The target is a tRNA/rRNA methyltransferase (SpoU) from Saprospiraceae, possibly one domain of the full protein.

Target sequence: MKRISKNELKAIKSLQQKKQRDLQGRFVVEGEKIVRELLLQDRFEVEGLMGIEEYWAELPFEDWAQEPEQYGLSGKELERMSGLKQANKVLAVVAKREAPPIEGLEQGLSLVLDRLQNPGNLGTIIRMADWFGVKNIFCSPDCVDLYNPKVIQASMGSFLRVNVHYVDLNQLFEDWADLPRYGALLSGENVYDTPLKKGAFLLIGNESQGLSEELQAQLTTALSIPKFGGAESLNAAVATGILLGEFAVRQL

Starting binder, the first template: SEAEETIEILRTFSSASLVRILIVLDIYEDQLEMEGENNEEARKTVKQIKELIRQVLEEREKQ

The two are predicted to dock like this:
């Protein structure tokens, strides 16, 4: 097993920056559980696998679907590269891939995110989308980057199953003009009292500013969540999840 | 009280909706844990709401 070089450490650490992820076409995944899921499949190409001695010593035999380059590193080296508060035992360098072609949106609900900035919120929304069977998330170009290490970690592996697209939202709605556009607004109709269509967009706005006035003007229907103990106001990810749950309940 | 008002609102929800809200809150607790200390009030709110939802669901199972 190779030891990680000083130059390799620098290259991997640079992937904390979006510019470097874009230039190299690569991103970082940390954590035993997510890395295991990556290695058992071939949806994303794992180019390098970096683990501390404890990781390699405890690794069970499994039939990986890939053969990445494998490296040993110290705990201090891993901490230096980690984008997390507490470094894990393993880090993978993964090749980016393009989102698949946009098809069949009339068959189910898609999320639309307007200027979502918080990496934790995006990762959590990806998890909720995965749980409730939403296949596509459409982000405005100025949303936080999917491949931000904090987003990847917060998604808990759901990024492998949910397609995240960065698109011009006006063009998206022109291309799919027949689909209703539901938007989360505090002034909206109670979601419990509102008819919901199967094939639709659900629009979620910026964490502090909400949906832009331009997007609000394009809504078919504004929705709100009934107030209970402040849960609906905790943050954008919770509000998104509650609304997704109502769409899922109704689709039965 | 605020808890009593919350329970009355939660009683207007279907059991299917309440279960899905529990799932959402479980997922959000993972985000709060990753983000760390400056979210104590949010953690408390989530725990309280989950407890009230469980109370409503348990009441319905006994009927």
């Amino acid at each position: 097993m190779k030891r990680i070089s000083k130059n390799e450490l620098k290259a991997i650490k640079s992937l904390q920056q979006k510019k470097q992820r874009d230039l190299q076409g690569r991103f970082v995944v940390e954590g035993e559980k997510i890395v295991r899921e990556l290695l058992l499949q071939d949806r994303f190409e794992v180019e390098g696998l970096m683990g501390i001695e404890e990781y390699w010593a405890e690794l069970p035999f499994e039939d990986w679907a890939q053969e990445p380059e494998q490296y040993g590193l110290s705990g201090k080296e891993l901490e230096r590269m980690s984008g997390l508060k507490q470094a894990n035992k393993v880090l993978a360098v993964v090749a980016k891939r393009e989102a698949p072609p946009i098809e069949g949106l009339e068959q189910g609900l898609s999320l639309v995110l307007d200027r979502l900035q918080n990496p934790g919120n995006l990762g959590t929304i990806i998890r909720m989308a995965d749980w409730f069977g939403v296949k596509n998330i459409f982000c405005s170009p100025d949303c936080v980057d999917l491949y931000n290490p904090k987003v990847i970690q917060a998604s808990m592996g759901s990024f492998l199953r949910v397609n995240v697209h960065y698109v011009d939202l006006n063009q998206l709605f022109e291309d799919w003009a027949d689909l209703p556009r539901y938007g989360a607004l505090l002034s909206g109709e109670n979601v419990y009292d509102t008819p919901l269509k199967k094939g639709a967009f659900l629009l979620i706005g910026n964490e502090s500013q909400g949906l832009s006035e331009e997007l609000q003007a394009q809504l078919t229907t504004a929705l709100s969540i009934p107030k209970f103990g402040g849960a609906e106001s905790l943050n954008a990810a919770v509000a998104t999840g509650i609304l997704l749950g109502e769409f899922a309940v109704r689709q039965l | 009280s605020e808890a009593e008002e919350t329970i009355e609102i939660l009683r207007t929800f279907s059991s299917a909706s309440l279960v899905r809200i529990l799932i959402v809150l479980d997922i959000y607790e993972d985000q709060l844990e990753m983000e760390g200390e400056n979210n104590e009030e949010a953690r408390k709110t989530v725990k309280q709401i989950k407890e009230l939802i469980r109370q409503v669901l348990e009441e319905r199972e006994k009927q």

Every structure and every effect on binding described here is computed by a prediction model, a reasonable guess at best, and nothing has been measured.

The first mutant is R20E/D30M/E35A, all on the binder's helix 2. It is evaluated for its effect on binding to the target, and the predicted call is strongly unfavorable, so the template stays as it is. In the template, R20 lies against the target's F132, G245 and V249, D30 forms a salt bridge with R127, and the backbone of E35 hydrogen-bonds to K85. E20 loses V249, M30 swaps the salt bridge for contact with M156, and A35 hardly reaches K85. Nearby, Q31 loses its hydrogen bonds to N121 and T124. A likely contributor is that methionine has no charge to pair with R127, though the three changes can't be separated.

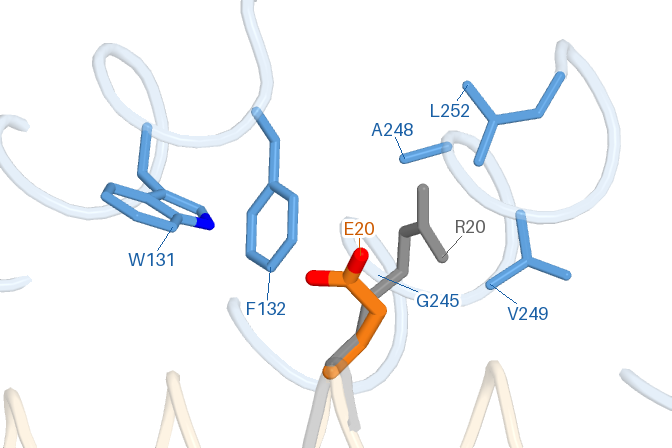
Close-up of R20E, with the old side chain in gray, the new one in orange and target residues including F132, G245 and V249 in blue. In every panel, a dashed line is a polar contact in that particular model; the text goes by what most predictions agree on, which may be fewer bonds.

The next mutant is S17E/R20K/I27V, again all on helix 2. Against the target, this form is predicted to perform far worse than the template, which is kept. Before the changes, S17 hydrogen-bonds to the target's E246, R20 covers F132, G245 and V249, and I27 sits against R127 and M128. Afterwards the model finds no placement of the binder it trusts, so there are no new contacts to compare. One plausible factor is E17, which would bring a negative charge towards the acidic E246.

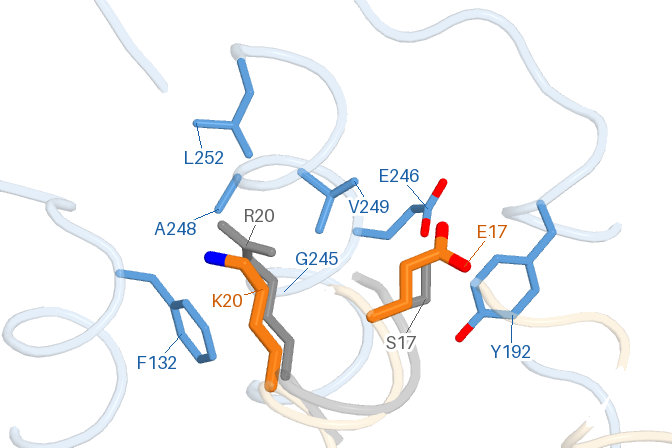
Close-up of R20K and S17E, with target residues including F132, G245, E246 and V249.

I9L/I27V/M34Q/A42L changes one residue on helix 1, two on helix 2 and one on helix 3. Predicted binding of the target by this binder deteriorates badly, and the template stands. L9 still touches F228 but trades K227 for P226. V27 keeps both R127 and M128, while position 42 has no steady contact before or after. M34 covers Q153, A154 and M156, whereas Q34 only grazes the last two. Elsewhere, T6, I21 and I49 all lose F228. The polar glutamine is probably a poor match for A154 and M156, but the lost F228 contacts suggest a wider disturbance.

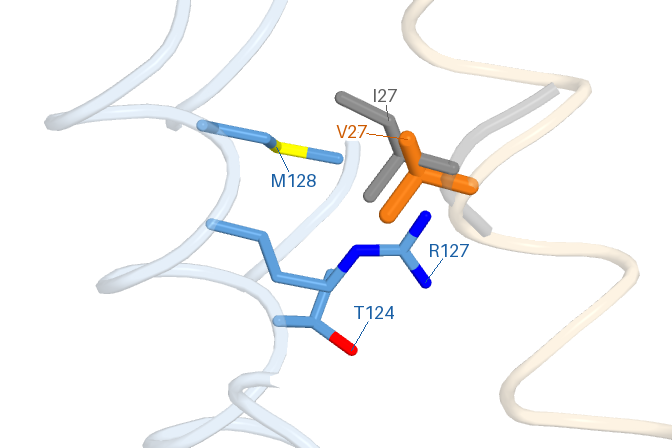
Close-up of I27V beside the target's T124, R127 and M128.

Y28L/D30E/E35H returns to helix 2. If the binder takes on these changes, its engagement with the target will likely be severely impaired; the template remains. Y28 starts against N235 and V238, D30 pairs with R127, and the backbone of E35 bonds to K85. The mutant has no trustworthy predicted placement, so the fate of each contact is unknown. D30E keeps the negative charge, while Y28L removes both an aromatic ring and a hydroxyl, which may matter more. The set as a whole doesn't settle it.

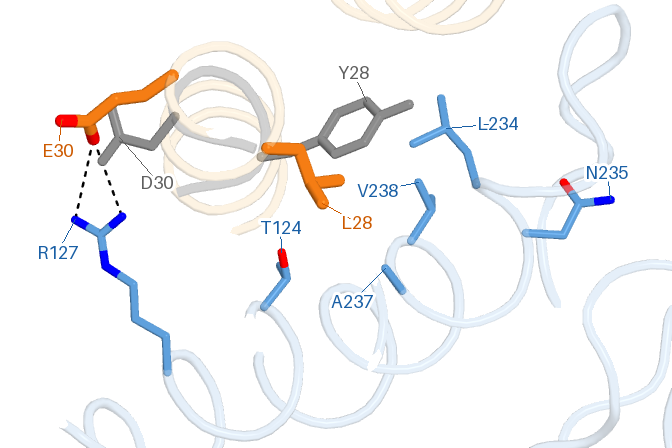
Close-up of Y28L and D30E, with target residues including R127, N235 and V238.

F13N/S17N/R20I changes the loop after helix 1 and two positions on helix 2. It is evaluated for its effect on binding to the target, and the predicted call is neutral, so the template is not replaced. N13 keeps F228 but gives up P226. N17 leaves E246 and touches Y192 instead. I20 holds all three of the arginine's neighbors, F132, G245 and V249, presumably because those contacts need greasy bulk more than charge. D30 gains contact with R127, while T6 loses F228, A16 loses V249 and M34 loses M156. Gains and losses seem to cancel.

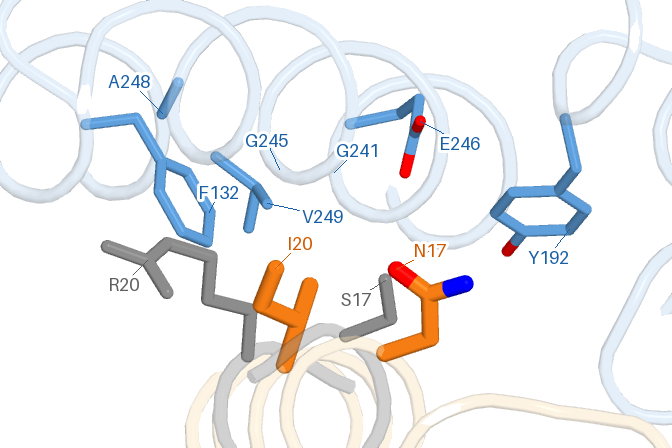
Close-up of R20I and S17N, with target residues including F132, Y192, G245, E246 and V249.

L10F/V19E/M34L places one change on helix 1 and two on helix 2. Against the target, this form is predicted to perform better than the template, so all three changes are carried forward. F10 stays on F228, now as an aromatic ring facing another. E19 has no steady contact, like the valine before it. L34 keeps Q153, A154 and M156, which suits a greasy side chain. I27 also gains W131, and D30 gains M156. The added aromatic surface at position 10 may help, but the gain belongs to the set.

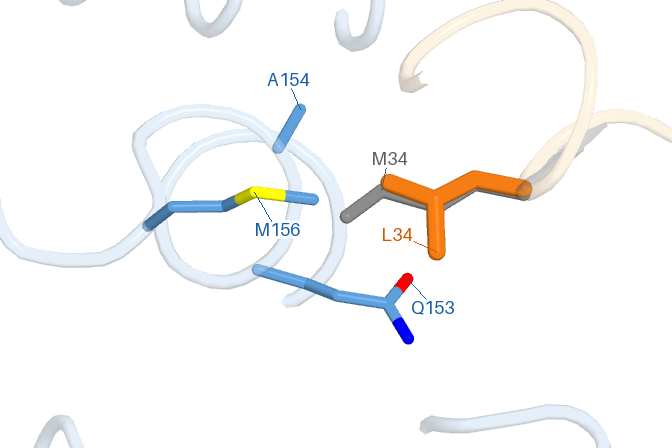
Close-up of M34L against the target's Q153, A154 and M156.

On this new template, V24N/I27Y/A42V/I49L changes two helix 2 and two helix 3 residues. Predicted binding of the target after these changes deteriorates sharply, and the template is kept. V24 begins among M128, F132, V238, G241 and I242; I27 touches R127, M128 and W131; A42 only brushes L234; and I49 meets G229 and A231. The mutant's placement is too uncertain to read contacts from. A likely problem is N24, a polar side chain put into a largely greasy pocket, though Y27 is also a large change in size.

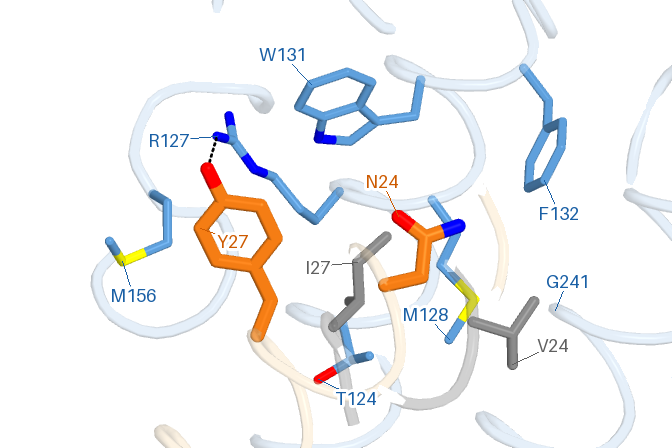
Close-up of V24N and I27Y, with target residues including R127, M128, W131, F132 and G241.

F13L/V24I/Y28F/Q31R changes the loop and three helix 2 positions. If the binder takes on these changes, its engagement with the target will likely be greatly impaired, so the template holds. I24 and F28 keep every contact of the residues they replace. L13 retains Y192 but loses F228. R31 still touches G120 and bonds to N121, adding N118 but losing T124. A16 also loses V249, and D30 loses M156. These modest shifts don't account for so large a predicted drop.

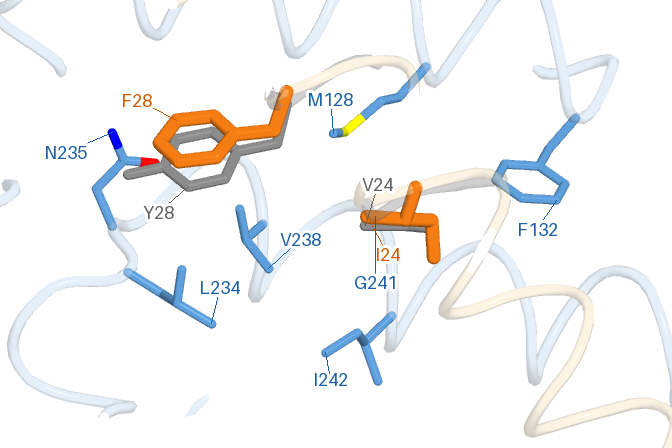
Close-up of V24I and Y28F, with target residues including M128, F132, L234, N235 and V238.

F10V/Y28W/T45L touches helices 1, 2 and 3 in turn. It is evaluated for its effect on binding to the target, and the predicted call is strongly unfavorable; the template stays. V10 still reaches F228, but with less surface and no ring. W28 keeps N235 and V238 and loses L234. L45 moves from L234 to A231. I21 gains I242 while D30 loses M156. The smaller side chain at position 10 may weaken the cover over F228, yet the contacts alone don't explain the size of the loss.

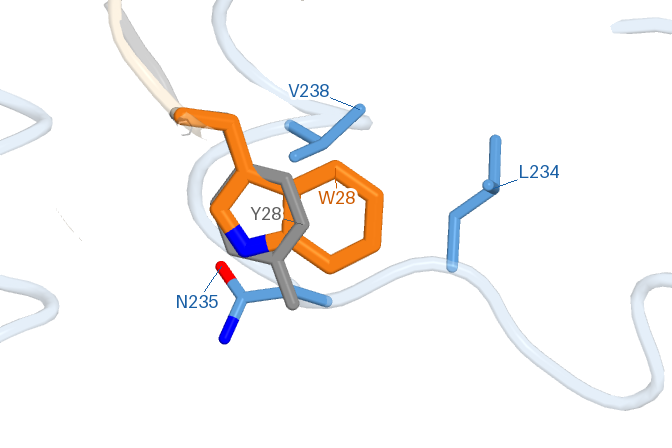
Close-up of Y28W beside the target's L234, N235 and V238.

F13I/I27M/Q31L/I49L changes the loop, two helix 2 positions and one on helix 3. Against the target, this form is predicted to perform better than the template, and all four changes are carried forward. I13 keeps Y192 and F228, and M27 keeps R127, M128 and W131. L31 gives up hydrogen bonds to N121 and T124 but stays on G120. L49 has only slight contact with F228 and G229. I9 gains P226 and F228, I21 gains I242, and D30 loses M156. The firmer greasy contact from helix 1 may outweigh the lost hydrogen bonds.

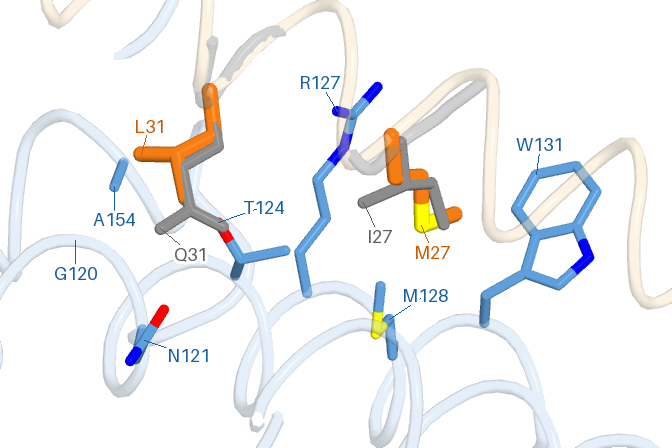
Close-up of I27M and Q31L, with target residues including G120, N121, T124, R127, M128 and W131.

F10V/A16G/R20E/L31I is built on the updated template. Predicted binding of the target by this binder deteriorates, and the template is unchanged. V10 stays on F228 with a smaller side chain. G16 barely meets V249, where A16 had firm contact. E20 keeps G245 but loses F132 and V249. I31 leaves G120 for T124 and A154. The common thread is probably lost greasy cover, especially around V249, where two neighbors let go together.

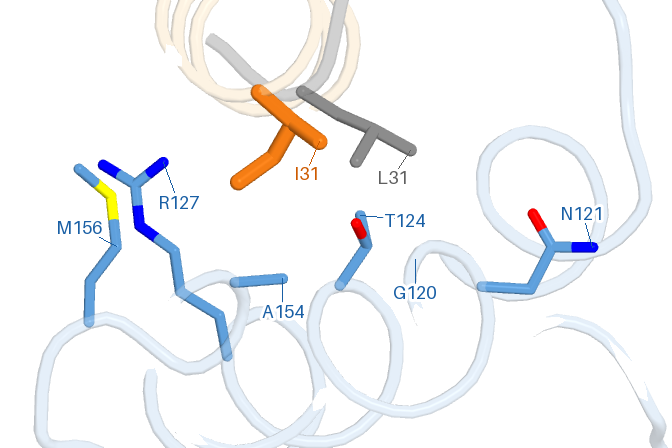
Close-up of L31I, with target residues including G120, T124 and A154.

I13P/L25I/L49F changes the loop, helix 2 and helix 3. If the binder takes on these changes, its engagement with the target will likely be impaired, so the template stays. P13 holds Y192 but loses F228. L25 only grazes V238, and I25 has no steady contact at all. F49 gains firm contact with F228. Meanwhile I9 gains K227 and T12 gains Y192, but E2 loses G230, and T6 loses both F228 and its hydrogen bond to the backbone of G229. The extra ring at position 49 apparently doesn't repay those losses along helix 1.

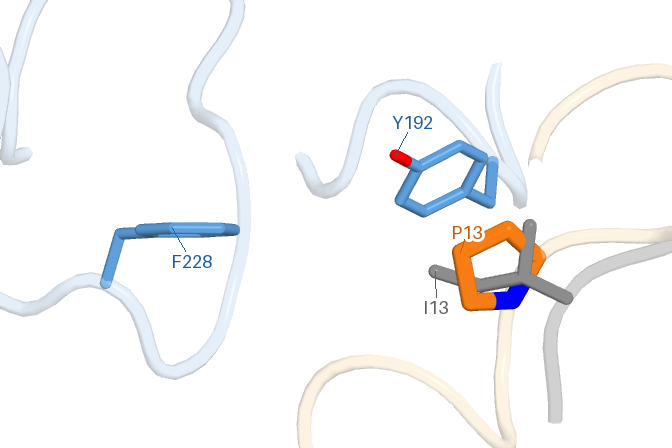
Close-up of I13P beside the target's Y192 and F228.

E2R/I9M/L31P changes two helix 1 residues and one on helix 2. It is evaluated for its effect on binding to the target, and the predicted call is strongly unfavorable; the template remains. E2 touches G230 and hydrogen-bonds to its backbone, whereas R2 has no steady contact. M9 keeps P226 and F228. P31 trades G120 for a faint touch on T124, and L34 loses Q153. Proline fits poorly inside a helix, so P31 is a likely source of trouble, alongside the loss at position 2.

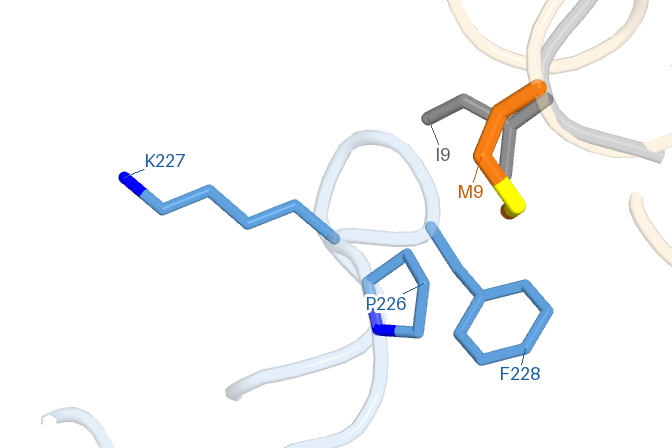
Close-up of I9M beside the target's P226, K227 and F228.

I13L/A16V/I23R/L34F changes the loop and three helix 2 positions. Against the target, this form is predicted to perform worse than the template, which is retained. L13 keeps Y192 but loses F228, and V16 keeps V249. R23 still lies on W131 but now sits near R127. F34 holds Q153, gains L84 and gives up A154 and M156. V24 also loses M128. Two positive charges close together, R23 on the binder and R127 on the target, probably repel.

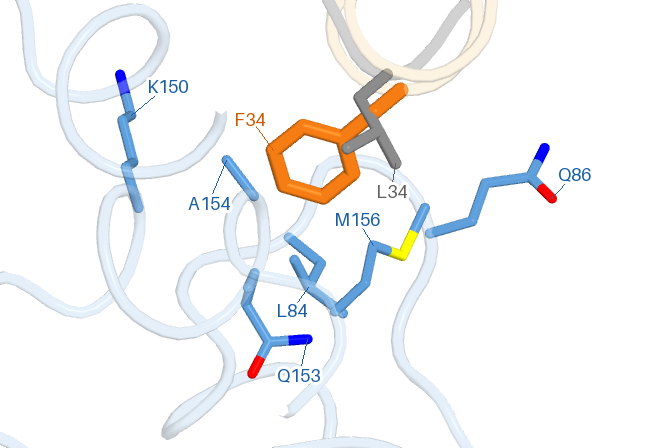
Close-up of L34F, with target residues including L84, Q153, A154 and M156.

I9V/R20S/N38G changes helix 1, helix 2 and a loop. Predicted binding of the target after these changes remains comparable, so the template is not replaced. V9 keeps P226 and F228. S20 keeps F132 and G245 but is too short to hold V249. Position 38 has no steady contact with either residue. Valine resembles isoleucine in shape and greasiness, which probably explains why position 9 shifts so little.

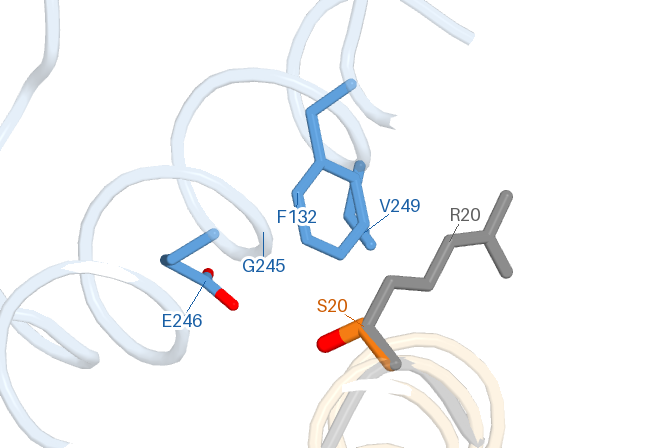
Close-up of R20S beside the target's F132, G245, E246 and V249.

F10Y/I23A/E35S changes one helix 1 and two helix 2 residues. If the binder takes on these changes, its engagement with the target will likely be impaired, and the template stands. Y10 stays on F228 and adds a hydrogen bond to its backbone. A23 hardly reaches W131, and S35 loses the slight contact E35 had with N118 and G120. Y28 and T45 gain L234, L49 gains G229, and E2 loses G230. The small alanine probably leaves W131 poorly covered, which the new hydrogen bond doesn't offset.

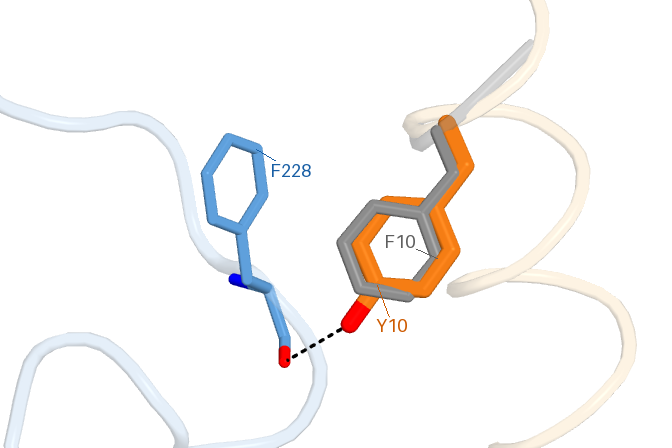
Close-up of F10Y beside the target's F228.

R20S/I23L/Y28N lies entirely on helix 2. It is evaluated for its effect on binding to the target, and the predicted call is unfavorable; the template is kept. S20 retains only G245, losing F132 and V249. L23 holds W131 and adds F132. N28 hydrogen-bonds to N235 and still touches V238, but without the tyrosine's ring. D30 gains M156, and E2 loses G230. The smaller side chains at positions 20 and 28 probably give up more surface than L23 restores.

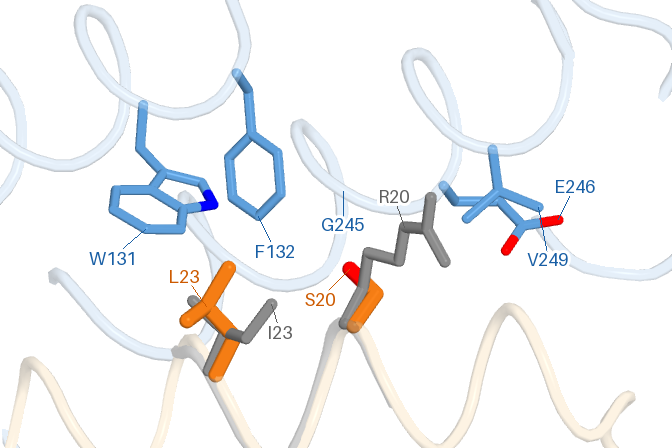
Close-up of R20S and I23L, with the target's W131, F132, G245, E246 and V249.

The template left standing is the overall best: the starting design with L10F, F13I, V19E, I27M, Q31L, M34L and I49L, predicted to bind far better than the start.

Final binder: SEAEETIEIFRTISSASLERILIVLDMYEDLLELEGENNEEARKTVKQLKELIRQVLEEREKQ

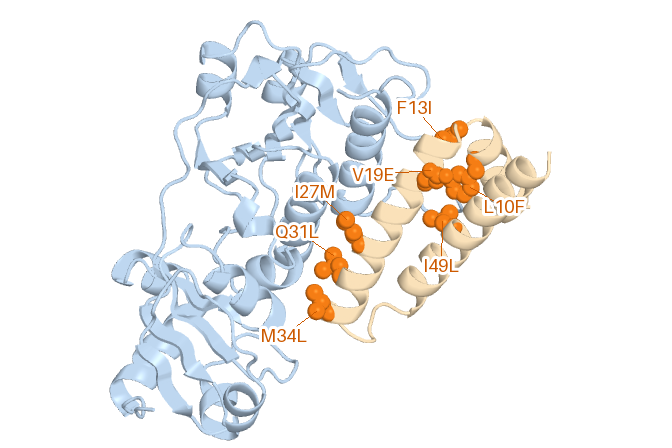
The whole final complex, with the target in pale blue, the binder in pale orange and the side chains that differ from the start as orange spheres.

The predictions favor a binder that lays a greasy face over the target's helices and the loop around F228. From helix 1 and the loop after it, I9, F10 and I13 cover that loop. Valine seems tolerable at position 9; valine and tyrosine at 10, and leucine and proline at 13, appear only in mutants that lose. E2 and T6 add hydrogen bonds to the backbone of G230 and G229, and are worth keeping.

On helix 2, V24 fills the central greasy pocket, with I23 on W131, M27 beside it, and L31 and L34 further along. These positions favor medium-sized, uncharged, greasy side chains; polar, charged or proline replacements there all fall in losing sets. Y28 is best left as tyrosine, since leucine, phenylalanine, tryptophan and asparagine all accompany losses. D30 suits R127 by charge, and A16 suits V249 by its small size. Position 20 is more forgiving: isoleucine and serine each appear in a mutant that holds level, though serine also appears in a losing one, while glutamate loses both times. Because changes always came in groups, these are leanings rather than proofs, and the safest course is to keep the greasy core and the D30 salt bridge intact and vary the edges.